A lone tryptophan sat among the strands and loops of this site on DNA polymerase III subunit beta from Vibrionales, with several acidic residues nearby. The binder was a helical miniprotein of 93 residues. All structures and effects on binding described here were computed, and none was tested experimentally.

Target sequence: MKKVALVSLGVALLAGCATQQVGWEQDNQAVIAESTVTLKSNLWLNKMPTIGEVQDNTLHGALYLESDSTLPAELDVENISIQQGEETWMIDGDLLEMRTHSPNQWEVVFVWQFPVDPNQPVNVALLLNNNDKVEWLVENNVQIDTVY

Starting binder: DEKEEVSKEEMEELEKEVKFLAKMVKRMKKSPPTERDINKAFSSIRKLMRRIRKILERAPEEDRKELKKMIKVLKTLLRIINALLEEAFKAAQ

Co-folded model of the target and the binder:
Amino acid sequence: MKKVALVSLGVALLAGCATQQVGWEQDNQAVIAESTVTLKSNLWLNKMPTIGEVQDNTLHGALYLESDSTLPAELDVENISIQQGEETWMIDGDLLEMRTHSPNQWEVVFVWQFPVDPNQPVNVALLLNNNDKVEWLVENNVQIDTVY
Amino acid sequence: DEKEEVSKEEMEELEKEVKFLAKMVKRMKKSPPTERDINKAFSSIRKLMRRIRKILERAPEEDRKELKKMIKVLKTLLRIINALLEEAFKAAQ
Repeated sequence: MKKVALVSLGVALLAGCATQQVGWEQDNQAVIAESTVTLKSNLWLNKMPTIGEVQDNTLHGALYLESDSTLPAELDVENISIQQGEETWMIDGDLLEMRTHSPNQWEVVFVWQFPVDPNQPVNVALLLNNNDKVEWLVENNVQIDTVY
Repeated sequence: DEKEEVSKEEMEELEKEVKFLAKMVKRMKKSPPTERDINKAFSSIRKLMRRIRKILERAPEEDRKELKKMIKVLKTLLRIINALLEEAFKAAQ
């Protein structure tokens, strides 16, 4: 989706692709309702060494939305997209936990099983919604920490 | 484009959920809420709003007015909670 009004061809979009085209070229910062909102991503895998090399591929995310001013009350996260190489995964907003630490800092938390390679970075994209106006925030080359 | 009617039962359930959240926020205005209370309220309202938006995308015209009214109420509740959060943070300064 190229953010064009031609999205009015929604029949084709409904038929071919329910998935939104991620704006991977967007920045990790955008102005939303006169607040400059910044995405800061923290990702990790919890790996417990066991006999037989059992792998826990549960990806944990703590994504911060930060601003110098009060974040807009109606700001919400529609989904998160994680990209590694040619693979892309999406987490619906209903699966996210949002924690309001202060008027200026919200945390978006998820726990999800992705088949990610922990030795390679990922790109993280959040689709934000504020008063039916959508914006992408993208952080590229996010390292995945391994916690033992 | 296919539309899905919203059953009377589902519409009543949504109305009850909106009313419950409005009561929750009203109580928070009378007694200073904890951070946990604020986060619970934000989460519950956002979840309901997302559910209603998904229903609205496929709802026929006759159902859309009531669904949009519910969204408007939920947006108002979010603004109240945000103001309460801001006041609580200033008081802690």

At the start, binder helix 2 ran past the target's T100, M98 and W106 to its acidic D76, D92 and D94. Helix 3 covered the target loop from T70 to E74 and reached S102 and P103. Each variant was built on, and compared with, the best design so far, called the reference.

With N82L in helix 3, the target was predicted to be held far more weakly. The asparagine had hydrogen-bonded to the backbone of target L71 and packed on A73. Leucine kept A73 and reached W106, but could not make that bond, and the binder shifted. The added nonpolar contact apparently did not replace a polar anchor.

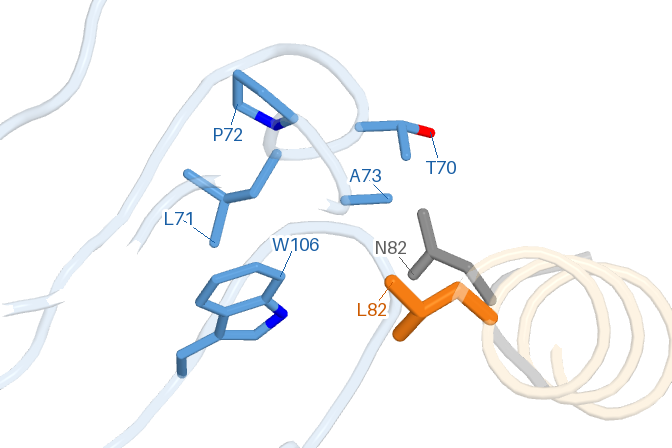
N82L beside target L71, A73 and W106, with the old side chain gray, the new one orange and target residues blue. Each close-up shows one of several predicted models, with close polar atoms joined by dashes; a bond that most other predictions lack is treated as absent in the text.

The predicted affinity of the R51H variant came out about even with the reference. Neither side chain at this helix 2 position made steady contact with the target, and the change was not kept.

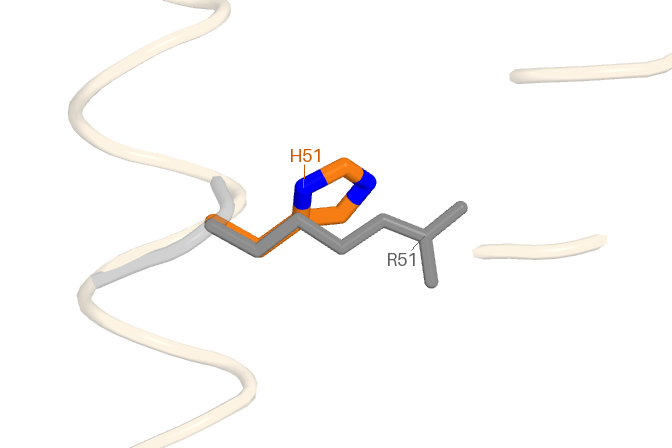
R51H, with no target residue close enough to be drawn.

S43N in helix 2 favored binding in the model. Serine had made no steady contact, whereas the longer asparagine packed on target M98 and hydrogen-bonded to its backbone, probably a good fit of amide to exposed strand. Binder R46 also gained a bond to the backbone of target L75. This variant became the reference.

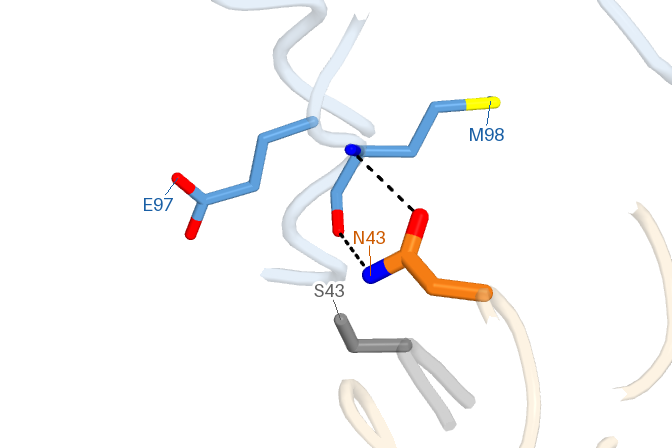
S43N beside target E97 and M98.

Next came I38T, and predicted affinity was roughly maintained. Both side chains only grazed target T100 from helix 2. Binder R46 picked up a bond to the backbone of target A73 without evident benefit, and the reference stood.

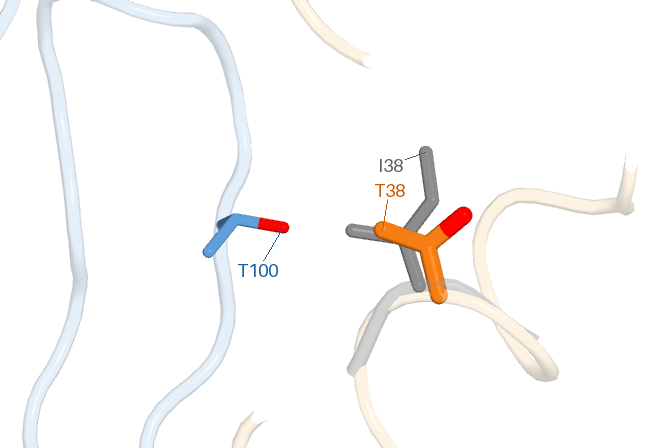
I38T beside target T100.

With I38L+K75A+N82L, the modeled binder held the target less firmly. L38 lost the faint touch on target T100, A75 in helix 3 lost lysine's hydrogen bond to target N131, and L82 again gave up the target's L71 backbone for W106. The binder shifted, and its R50 lost a salt bridge to target D76. N82L was a likely contributor, though the changes were not separated here.

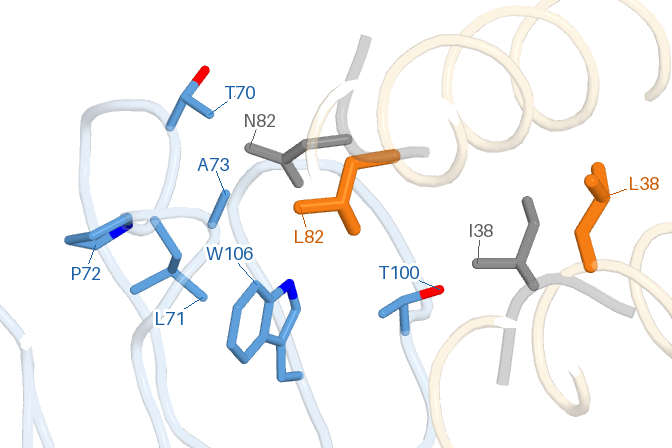
N82L and I38L with target L71, A73, T100 and W106.

Introducing E17V+E57A+E86A produced no real shift in predicted binding. Positions 17 and 57, in helices 1 and 2, had no steady target contact before or after. In helix 3, alanine gave up glutamate's hydrogen bond to target T70 and most of its packing on P103, suggesting that these contacts were dispensable. The changes were not kept.

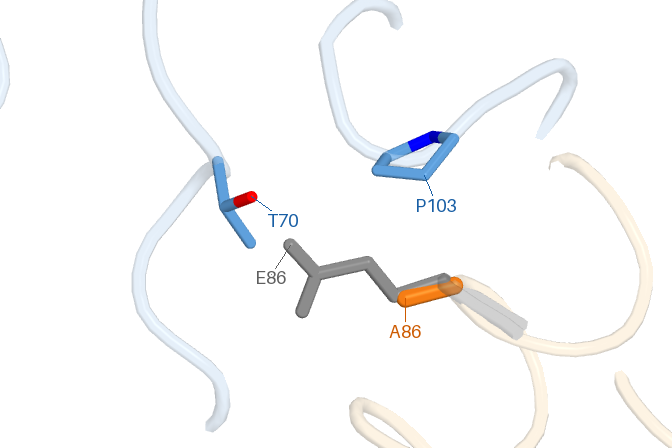
E86A beside target T70 and P103.

Under R50N+R79V+L85N, the target was expected to be held more weakly. In helix 2, R50 had formed salt bridges with target D76 and D94, while neutral N50 managed only a hydrogen bond to D76. In helix 3, V79 lost the salt bridge to target E74, and N85 only brushed T100, S102 and P103, where leucine had packed. Any of these losses could have mattered.

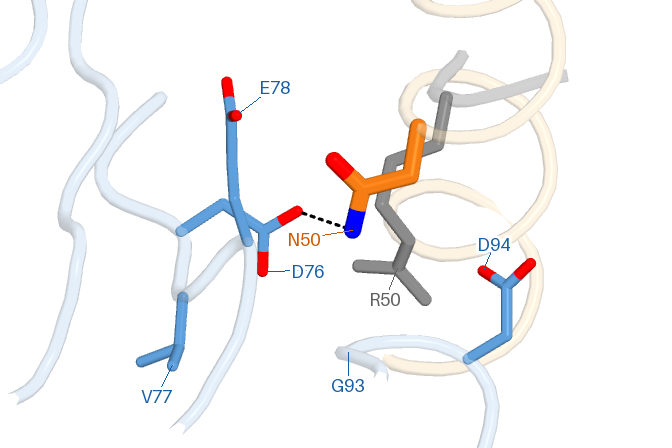
R50N beside target D76, G93 and D94.

The computed affinity of M49H+K54R+K68R came out ahead. In the reference, K54 in helix 2 had paired only with target D94. Arginine, with its longer reach and broad charged tip, bridged target E78, D92 and D94 and bonded to the E78 backbone. Binder R53 gained salt bridges to target D76 and E78, while R46 lost its bridge to D76. Positions 49 and 68 made no steady contact either way, so K54R was the likeliest cause, though it was not tested alone. All three changes entered the new reference.

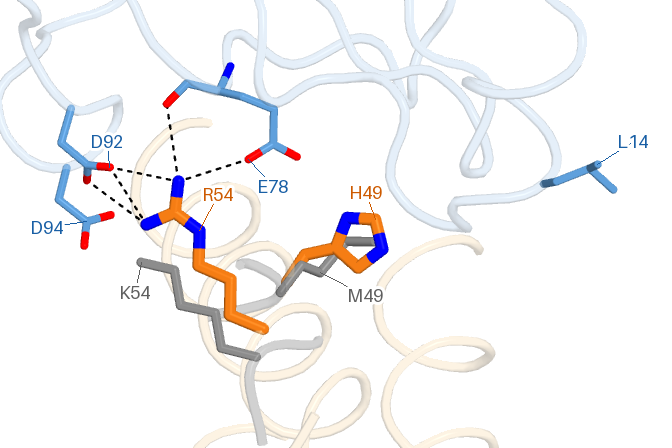
K54R and M49H with target L14, E78, D92 and D94.

S44L+I45V+K72E had an essentially neutral influence on predicted binding. None of these positions in helices 2 and 3 steadily touched the target, which may explain why even a charge reversal was tolerated. The reference stood.

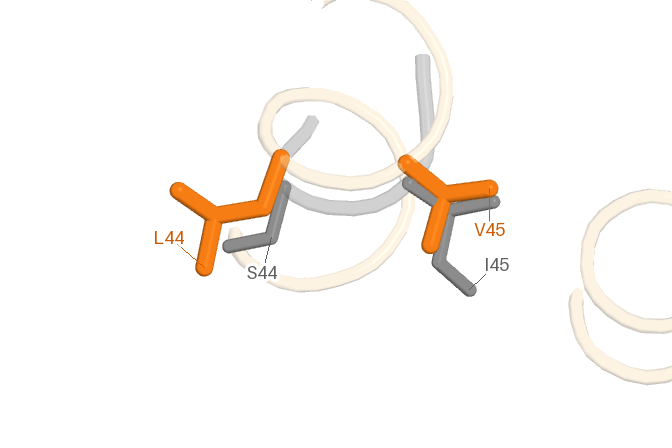
S44L and I45V, with no target residue close enough to be drawn.

R50Y followed, and predicted affinity worsened. Tyrosine packed on target E78, G93 and D94 and bonded to the E78 backbone, but the salt bridges to D76 and D94 were gone. Binder R53 also lost its bridge to D76. This acidic patch appeared to prefer a positive charge to aromatic packing.

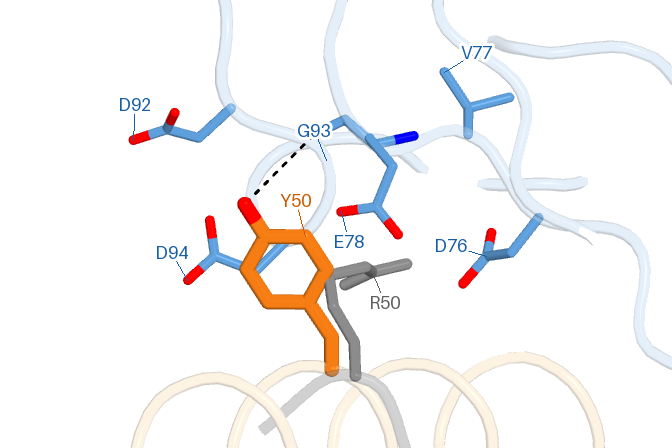
R50Y beside target D76, E78, G93 and D94.

With N82L alone on the current reference, the binder was predicted to hold the target less firmly. This time leucine packed on target T70 and A73, with no notable shift of the binder. The bond to the L71 backbone was still missing, which strengthened the inference that the amide was what counted.

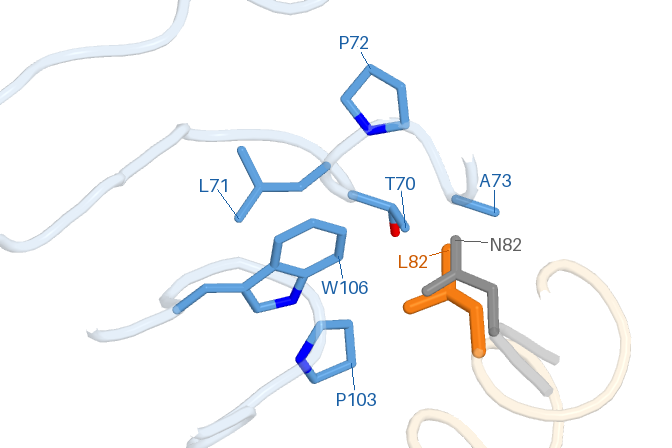
N82L beside target T70, L71 and A73.

Introducing R54F brought a decline in modeled binding. Arginine's network with target E78, D92 and D94 vanished, and phenylalanine found no steady contact. The binder shifted, with R46 coming off target W106 and binder L78 off target A73. An uncharged ring presumably offered little to clustered carboxylates.

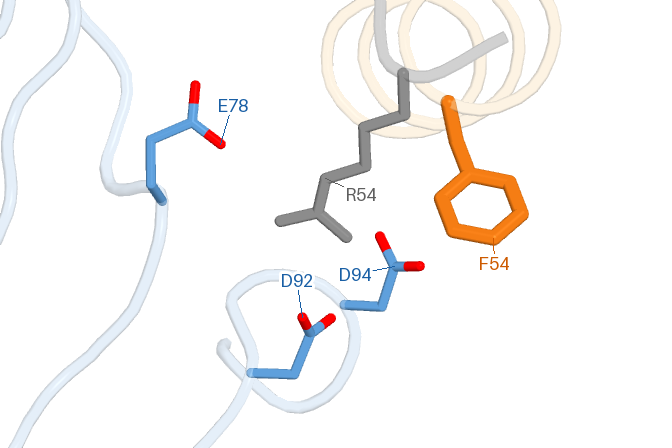
R54F beside target E78, D92 and D94.

Once E35K+R79L+F89M was introduced, the target was predicted to be held far more weakly. K35 in helix 2 remained marginal, brushing target T100 and H101. L79 kept target A73 but lost the salt bridge to E74, and M89, late in helix 3, kept S102 but lost the ring's packing on P103. Binder N82 also lost its bond to the target's L71 backbone. Helix 3 seemed to loosen at several points, but no single change could be blamed.

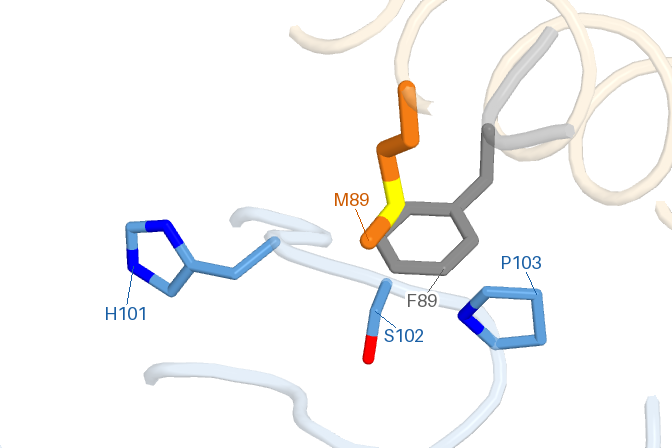
F89M beside target H101, S102 and P103.

The predicted affinity of E17V+K75E+N82L came out behind. V17 made no steady contact, like the glutamate before it. E75 lost the hydrogen bond to target N131 and placed a negative charge against target E74, while L82 again lacked the L71 backbone bond. Since N82L alone had also fallen behind, the cost of K75E remained unclear.

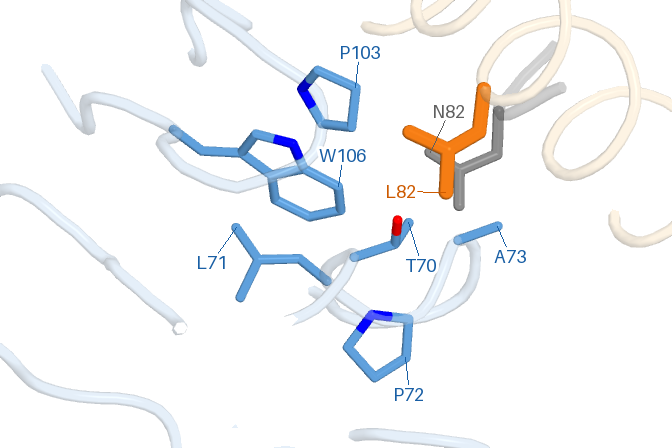
N82L beside target T70, L71 and A73.

R53H+R54K+E86L disfavored binding in the model. H53 lost the salt bridges to target D76 and E78 and only grazed D132, and K54 retained just D94. L86 kept target P103 but lost T70. Because removing E86 had been tolerated earlier, the thinner charge network on helix 2 was the more plausible cause.

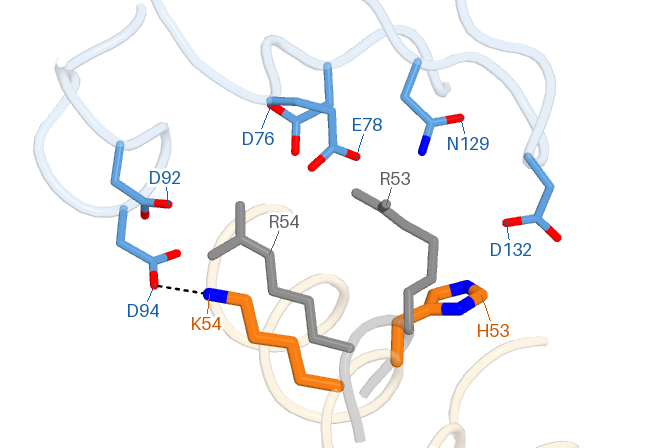
R54K and R53H with target D76, E78, D92, D94 and D132.

The best design overall carried S43N+M49H+K54R+K68R. It was predicted to bind far better than the start, and its interface was modeled with confidence.

Final binder: DEKEEVSKEEMEELEKEVKFLAKMVKRMKKSPPTERDINKAFNSIRKLHRRIRRILERAPEEDRKELRKMIKVLKTLLRIINALLEEAFKAAQ

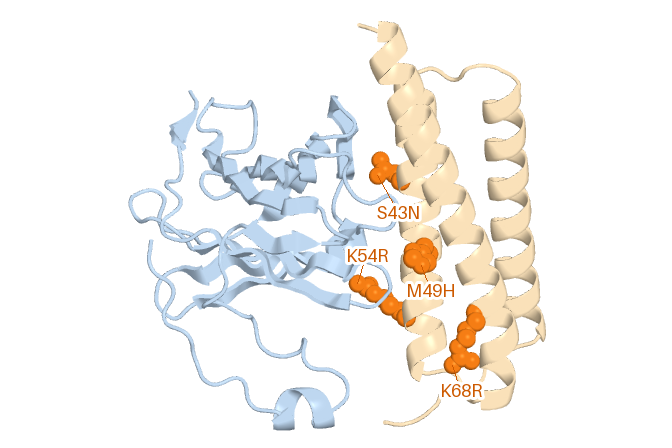
The final complex, with the target pale blue, the binder pale orange and side chains that differ from the start as orange spheres.

The predictions favored a binder that met the target's acidic D76, E78, D92 and D94 with arginines at 50, 53 and 54, and that offered asparagines at 43 and 82 to the backbone of target M98 and L71. Binder N39 and F42 on target T100, R46 on M98 and W106, and L78 on A73 and E74 completed the interface, though these were never varied. Positive side chains at 75 and 79 near target E74, and bulky nonpolar ones at 85 and 89 over S102 and P103, looked worth keeping, but were changed only in combinations. Positions without steady contact were generally forgiving. The clearest things to avoid were leucine at 82 and aromatic rings at 50 or 54, each of which traded a hydrogen bond or salt bridge for a side chain that the models liked less.